An arginine on one of the target's helices stands out at this site, with binder aromatics lying against it and binder carboxylates pairing with its charge. The target is a MerR family transcriptional regulator from Actinomycetes, possibly just one domain of it, and the binder is a 91-residue miniprotein. All structures and binding effects here come from computation, not measurement.

Target sequence: MRVGELAEATGVAPRMLRYYEEQGLLTSHREPNGYRSYDDTSVERVRTVRSLIASGLPTRLVRIVLDVEALANAELPPSCSREFAEMMSAELTALEDKIACLTKSRDTVTRYLERTEHGDLVGAAHPA

Starting binder: SNINTEGKTLLDLFMLLANRLYETGEAPEELAAFLNAIPSASREELIEALKGVKFFIESPGEDDDEEAYAAIDEEFKELREILEARIKAAQ

The two are predicted to dock like this:
Amino acid sequence: MRVGELAEATGVAPRMLRYYEEQGLLTSHREPNGYRSYDDTSVERVRTVRSLIASGLPTRLVRIVLDVEALANAELPPSCSREFAEMMSAELTALEDKIACLTKSRDTVTRYLERTEHGDLVGAAHPA
Amino acid sequence: SNINTEGKTLLDLFMLLANRLYETGEAPEELAAFLNAIPSASREELIEALKGVKFFIESPGEDDDEEAYAAIDEEFKELREILEARIKAAQ
């Protein structure tokens, strides 16, 4: 599909799609007639990029998420620089710390409810 | 709603701003976060952000709706002037 069709399918402006490509977040192919085209995997790629940016991830983390998805699907040994691996490890540690903090907070609320007459509220799975 | 700027370069903040502007036409929180980061940005960060701003101003495509983007184009021209002045001052 051409850039205009990709823009319509994703709701992302053509200028923004070209900027994603300039930043290495999106790849196009050249057709025999010389014009740029995008395959059907590009729609989900663009949706992922837009969502990650909108959630506040820095561009380097967006690149990491996209690269990790490619490695997981490629069945090849990971081949990354030590510097890239250290960056990913730092981000993983930050995420694990946030999860641990939220887990402690949930446990505190749970214990408080269990100590009151409202213990029946504990353990109910809540849809998020 | 506030923008978390921790760990973001000026270019990252520009990416967030541009993405929101083209999505909704308005990005007041993202613009404020970008502008507030300029005084403390390194010369290298200013140059990288300027490249991003210039990309949108200087590279209209065939599929662009120029009238729909006119206000965004004016905003980016103002950002270009701010960044260029700041880079000149930073030497």

That arginine is target Arg15, met by binder Tyr22, Phe56, Asp64 and Asp73. The binder's first helix runs across target Met16, Tyr19, Tyr20 and Ile53, with its beginning near the Gly56 to Pro58 loop. Each mutant is compared with the baseline, meaning the best design so far.

With K8T, F55Y and D64N together, affinity for the target will probably fall sharply. In the baseline, binder Lys8 hydrogen-bonds to the target's Gly56 backbone, Phe55 rests on target Arg18, Tyr19 and Glu22, and Asp64 forms salt bridges with Arg15 and Arg18. The mutant cannot be placed reliably, so its contacts are unknown. Losing the aspartate's charge could matter, but three separate patches change at once.

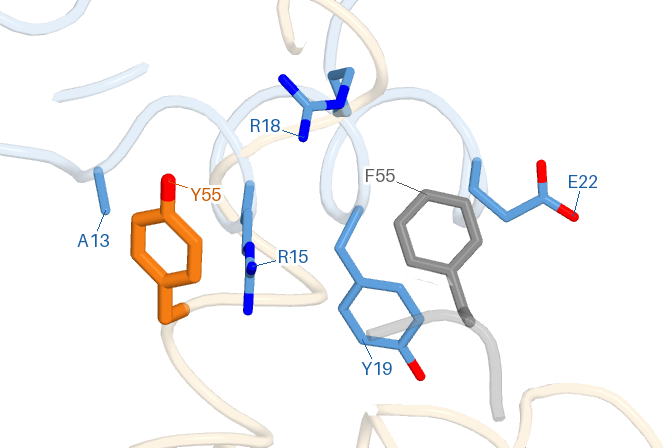
F55Y, overlaid on the earlier design's pose near target Arg18, Tyr19 and Glu22, with the old side chain gray, the new one orange and target residues blue. Here and below, any dashes link polar atoms that lie close in one sampled model; the text goes by what most predictions agree on, which may be fewer bonds.

Predicted engagement of the target strengthens in the L16M, E75L mutant. Binder position 16, on the first helix, trades leucine's contact with target Ile53 for methionine's with Gly56. A flexible, unbranched chain may settle more easily against a glycine's exposed backbone. Position 75, on the fourth helix, makes no lasting target contact either way, though it could affect the fold, so the credit can't be assigned. Both replacements enter the baseline.

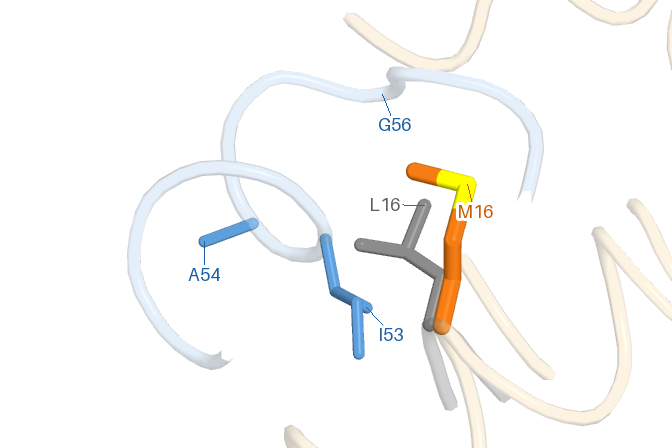
L16M beside target Ile53, Ala54 and Gly56.

If the binder carries K8R, it is expected to bind about as strongly. Arginine at this loop position keeps lysine's hydrogen bond to the target's Gly56 backbone and adds contact with Pro58. One long cation seems to do much the same job as the other, and the baseline keeps Lys8.

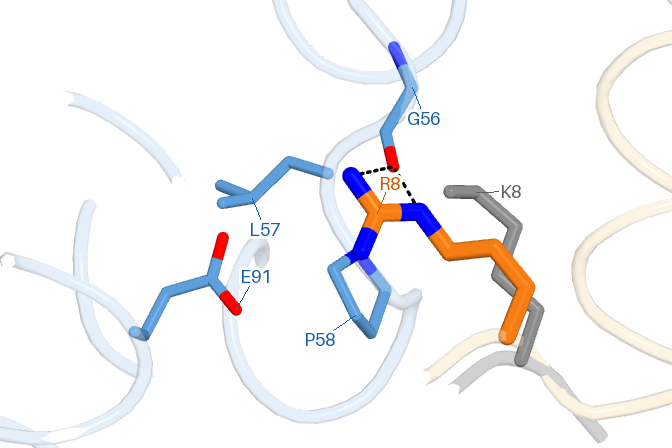
K8R with target Gly56, Leu57, Pro58 and Glu91.

With D12T, A18V and F55V, affinity will probably drop steeply. Binder Asp12 normally sits against target Pro58, hydrogen-bonds to both the backbone and side chain of Thr59, and pairs with Arg60. Threonine lacks its charge, valine covers far less surface than Phe55, and another valine adds a branch where Ala18 only grazes target Met16. Any of these could hurt, and no trustworthy bound model emerges to separate them.

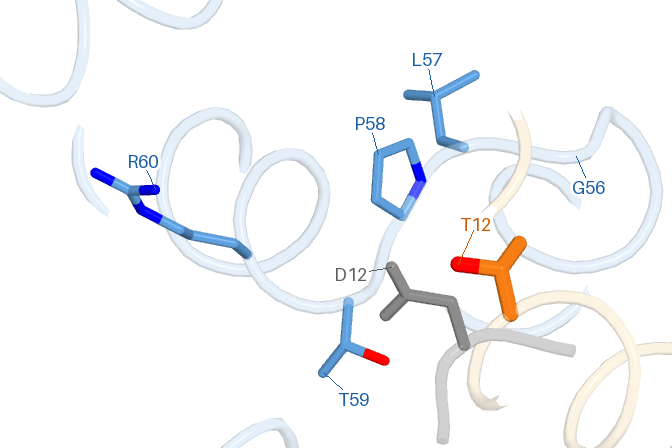
D12T next to the target stretch from Gly56 to Arg60.

Modelled engagement holds roughly steady for E62D. The shorter acid, in a binder loop, gives up a salt bridge with target Arg2 and just brushes Arg18, while neighbouring binder Asp63 loses its contacts with target Val3 and Gly4. These peripheral interactions apparently count for little. Glu62 stays.

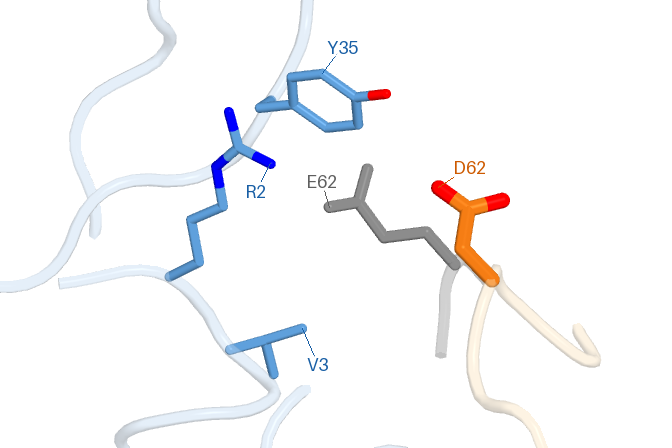
E62D near target Arg2, Val3 and Tyr35.

Give the binder M16F and it is predicted to bind less strongly. Phenylalanine touches both target Ile53 and Gly56, where methionine touches only Gly56, so the contacts alone don't explain the decline. A rigid ring may fit this surface less comfortably than a chain that can bend. Methionine is retained.

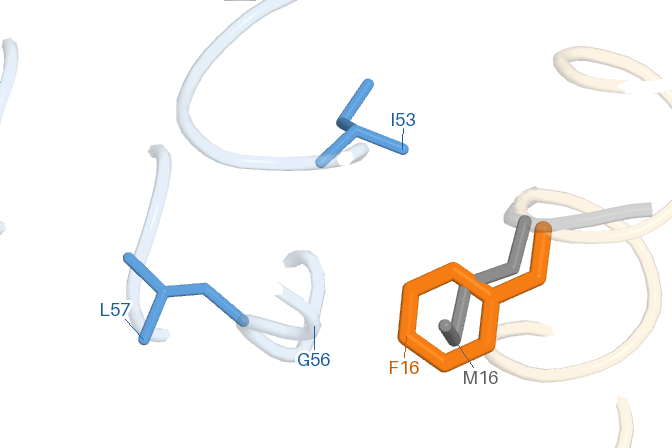
M16F against target Ile53, Gly56 and Leu57.

With Y69D, affinity will probably stay about where it is. Binder Tyr69, on the fourth helix, lies against target Ala13 and Arg15. Aspartate leaves Ala13 but forms a salt bridge with Arg15, while binder Tyr22 loses its hydrogen bond to that arginine and Met15 loses contact with target Tyr20. The gains and losses may simply cancel, and the baseline is unchanged.

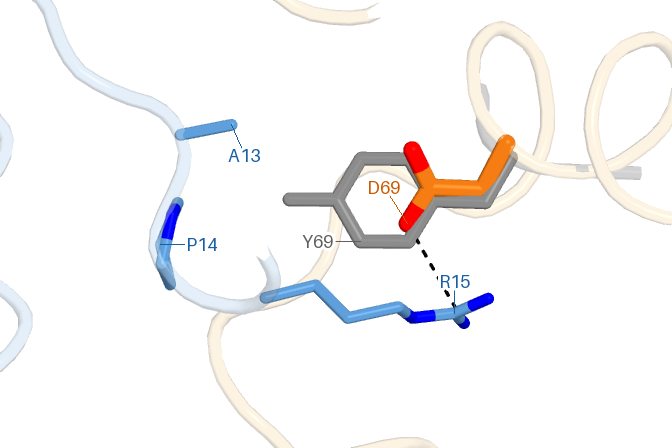
Y69D beside target Ala13, Pro14 and Arg15.

Computed engagement weakens for the D12E, M15F mutant. Binder Glu12 still touches target Pro58, but the hydrogen bonds to Thr59 and the salt bridge to Arg60 disappear. The charge is the same, which suggests that aspartate's length matters. Phe15 keeps methionine's contacts with target Tyr19, Tyr20 and Ile53 and also reaches Met16, Leu25 and Thr59. That broader contact either fails to compensate or is itself crowding, and neither replacement is kept.

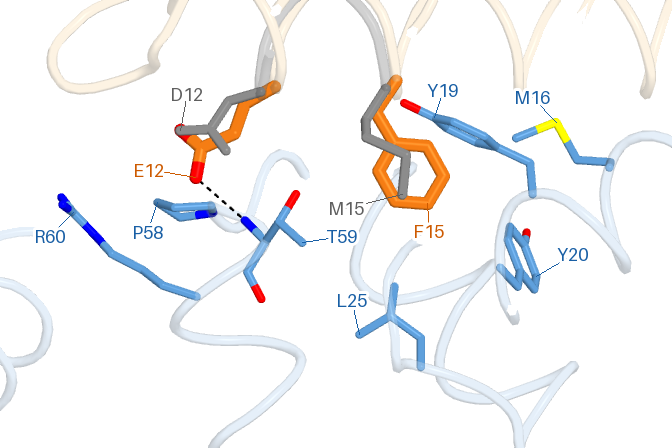
M15F and D12E among target Met16, Tyr19, Tyr20, Leu25, Pro58, Thr59 and Arg60.

If the binder takes A18W and N19D, it is expected to bind far less strongly. No dependable pose is found. In the baseline, binder Ala18 skims target Met16, while Asn19 hydrogen-bonds to target Tyr20 and leans on Ile53. Tryptophan may be too large for the first spot, and aspartate would put a charge beside a greasy side chain at the second. Either could be responsible.

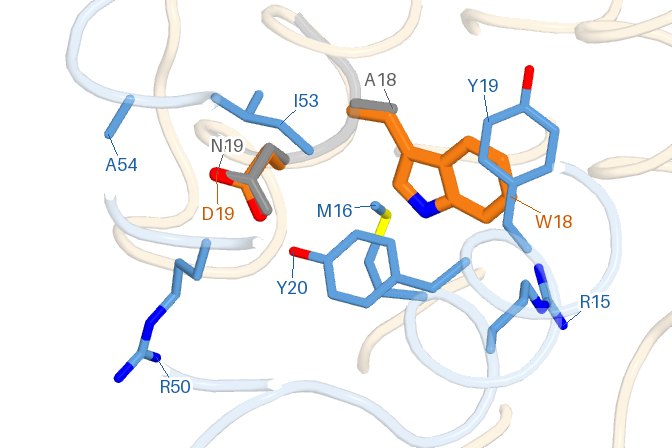
N19D and A18W, overlaid on the earlier design's pose near target Met16, Tyr20, Arg50 and Ile53.

With D12I, F55Y and D64E, affinity will probably decrease a great deal. Binder Ile12 finds nonpolar contacts with target Ile53, Gly56, Leu57 and Pro58, but cannot reproduce the polar links to Thr59 and Arg60. Glu64 leaves target Arg15 for Pro14, breaking a salt bridge. Tyr55 keeps phenylalanine's contacts and adds a hydrogen bond to the target's Arg18 backbone. The two lost aspartates are the likelier culprits, though neither is tested alone.

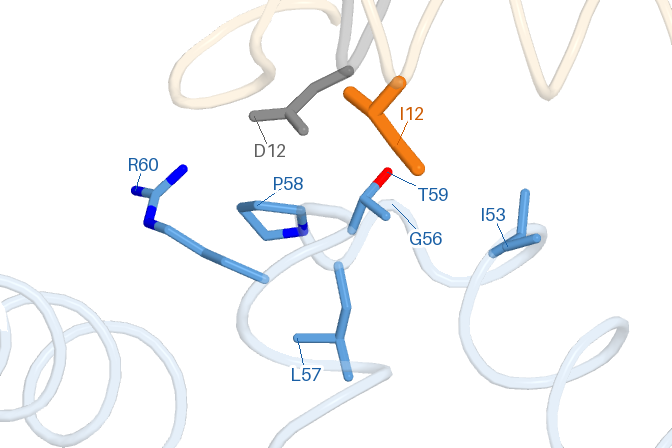
D12I with target Ile53 and the Gly56 to Arg60 stretch.

Predicted engagement intensifies for N19Q. Binder Gln19 keeps asparagine's hydrogen bond to target Tyr20 and its contact with Ile53. It also hydrogen-bonds to the Arg50 backbone and packs against Arg50 and target Met16. The extra methylene seems to let the same neutral amide bridge two target helices. This is a lone replacement, so the gain belongs to it, and it joins the baseline.

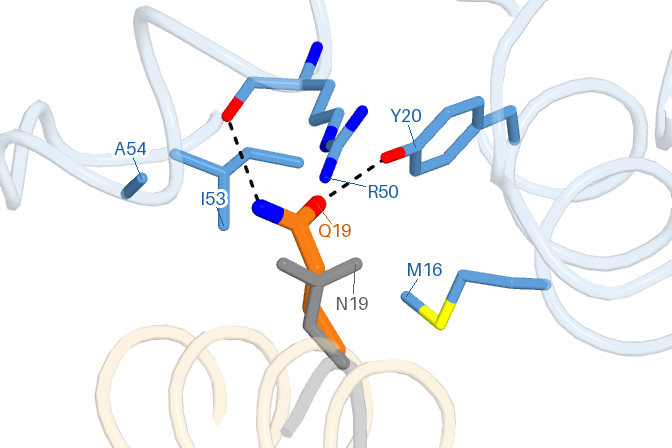
N19Q among target Met16, Tyr20, Arg50, Ile53 and Ala54.

If the binder receives K8L, E23T and Y69E, it is predicted to bind more strongly. Leu8 gives up the hydrogen bond to target Gly56 and rests on Pro58, a natural partner for a nonpolar side chain. Thr23 exchanges a salt bridge with target Arg50 for packing against Val12 and Arg50, and Glu69 pairs with Arg15. Binder Tyr22 trades its hydrogen bond to Arg15 for a backbone-to-backbone one with target Ala13.

Since aspartate at 69 makes the same salt bridge without a net benefit, I wouldn't assume the added charge explains this. All three replacements carry forward as a set.

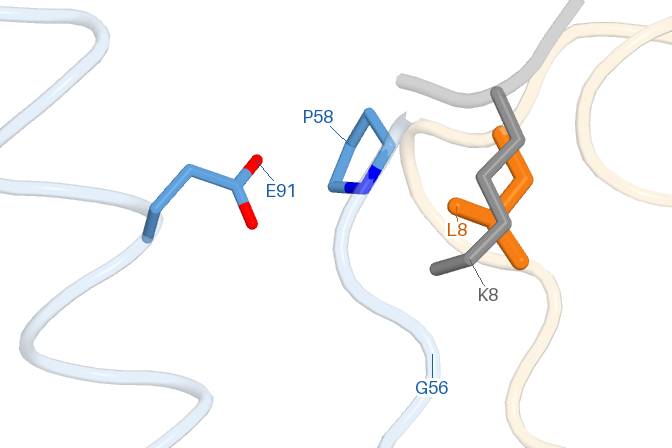
K8L near target Gly56, Pro58 and Glu91.

With T5V, M16F and A71E, affinity will probably decrease. Binder positions 5 and 71 have no persistent target contact before or after. Phe16 again touches target Ile53 and Gly56, while binder Thr23 lets go of Val12 and Arg50 and Tyr22 loses its backbone bond to Ala13. Because M16F also fares worse alone, it is the main suspect, perhaps by nudging the helix out of place. The baseline stands.

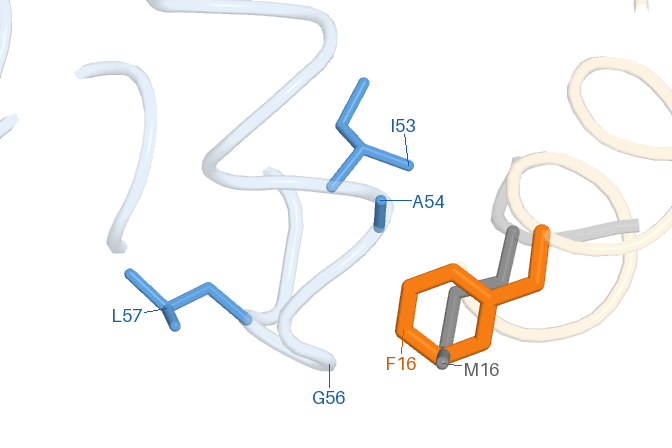
M16F beside target Ile53, Ala54, Gly56 and Leu57.

Modelled engagement wanes for the F14V, T23H mutant. Binder Val14 hardly reaches target Tyr19, which the phenylalanine ring lies against. His23 only skims target Gly11 and Arg50, without threonine's packing on Val12 and Arg50. Backbone hydrogen bonds from binder Tyr22 to target Ala13 and from binder Ser59 to target Arg18 also vanish. Both replacements appear to loosen the fit, and neither is adopted.

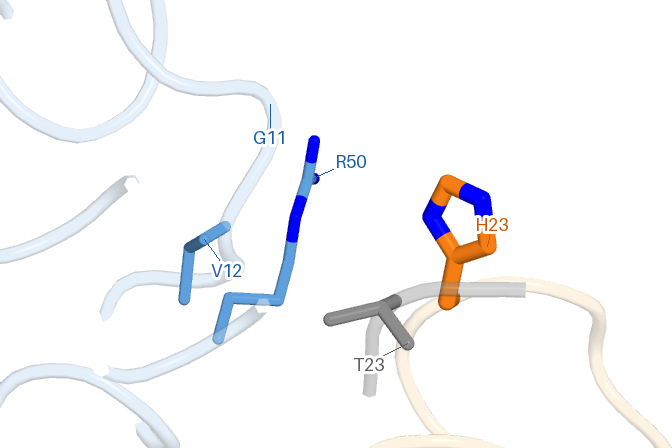
T23H near target Gly11, Val12 and Arg50.

Edit the binder by Q19Y and it is expected to bind much less strongly. The mutant has no convincing docked arrangement. Binder Gln19 fits among target Met16, Arg50 and Ile53 while hydrogen-bonding to Tyr20 and the Arg50 backbone. A space that accepts asparagine and favors glutamine probably cannot hold a stiff ring, nor is a hydroxyl likely to land where the amide does. Glutamine remains.

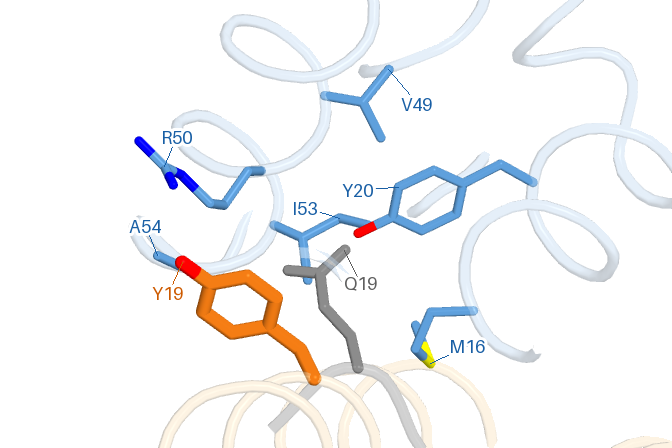
Q19Y among target Met16, Tyr20, Val49, Arg50, Ile53 and Ala54.

With A18S, affinity will probably be little changed. Serine at binder position 18 rests on target Met16 just as alanine does, and its hydroxyl finds no partner on the target. A small side chain seems sufficient here, polar or not. The baseline keeps alanine.

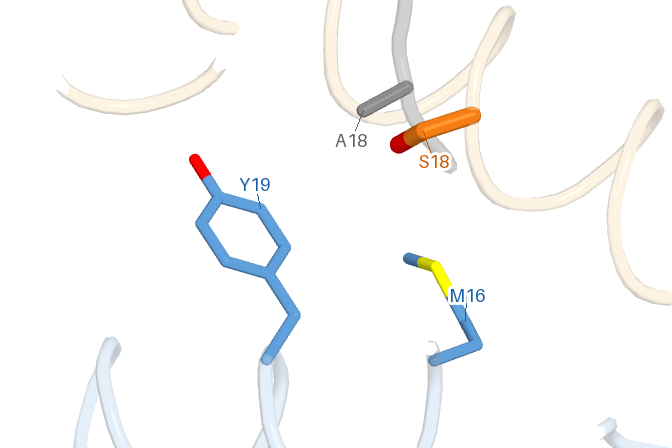
A18S next to target Met16 and Tyr19.

Predicted engagement declines for the M15Q, D64E mutant. Binder Gln15 hydrogen-bonds to target Tyr19 and Thr59 and still packs against Tyr19, but loses methionine's contacts with Gln23 and Ile53. Glu64 has no stable partner, so the salt bridges to target Arg15 and Arg18 are gone. Binder Phe14 also comes off Tyr19. The new hydrogen bonds seem poor compensation, although the two replacements can't be weighed separately, and both are dropped.

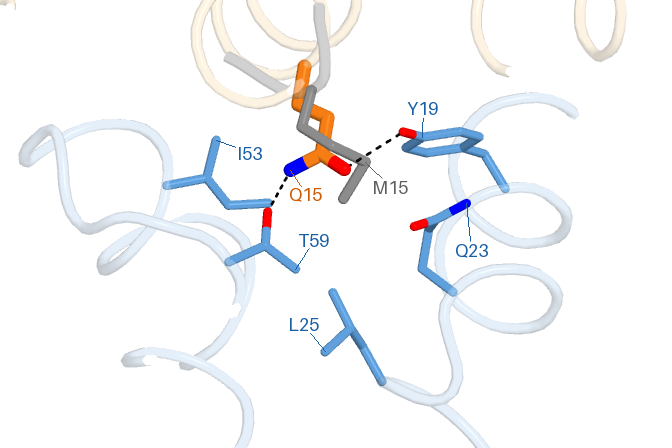
M15Q with target Tyr19, Gln23, Leu25, Ile53 and Thr59.

The best design overall carries K8L, L16M, N19Q, E23T, Y69E and E75L. It is predicted to bind far better than the starting binder, with a confidently modelled interface.

Final binder: SNINTEGLTLLDLFMMLAQRLYTTGEAPEELAAFLNAIPSASREELIEALKGVKFFIESPGEDDDEEAEAAIDELFKELREILEARIKAAQ

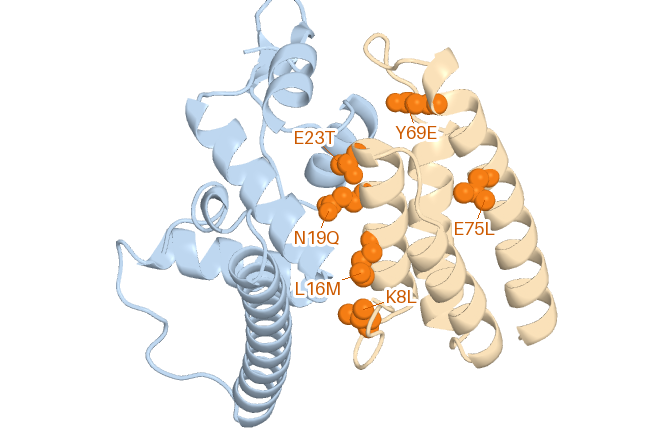
The whole final complex, with the target pale blue, the binder pale orange and the side chains that differ from the start as orange spheres.

The predictions favor a first helix with flexible side chains at its centre: Met15 on target Tyr19 and Ile53, binder Met16 over target Gly56, and above all Gln19, whose amide links target Tyr20 to the Arg50 backbone. Alanine or serine suits position 18. Leu8 on target Pro58 and Thr23 on target Val12 and Arg50 fit at either end, though they are supported only as part of a group.

They also favor keeping binder Phe14, Tyr22, Phe55 and Phe56 around the target helix that bears Arg15 and Tyr19, with acids at binder 64, 69 and 73 facing Arg15. Aspartate looks preferable at 12, for target Thr59, and at 64. Glutamate misses the polar contacts at both, although those changes always come with others.

The clearest things to avoid are phenylalanine at binder 16 and tyrosine at 19. With less certainty, avoid bulk at 18, a polar residue at 15, and shrinking the rings at 14 and 55. On this target, the predictions favor side chains of the appropriate length and shape over ones that simply touch more residues.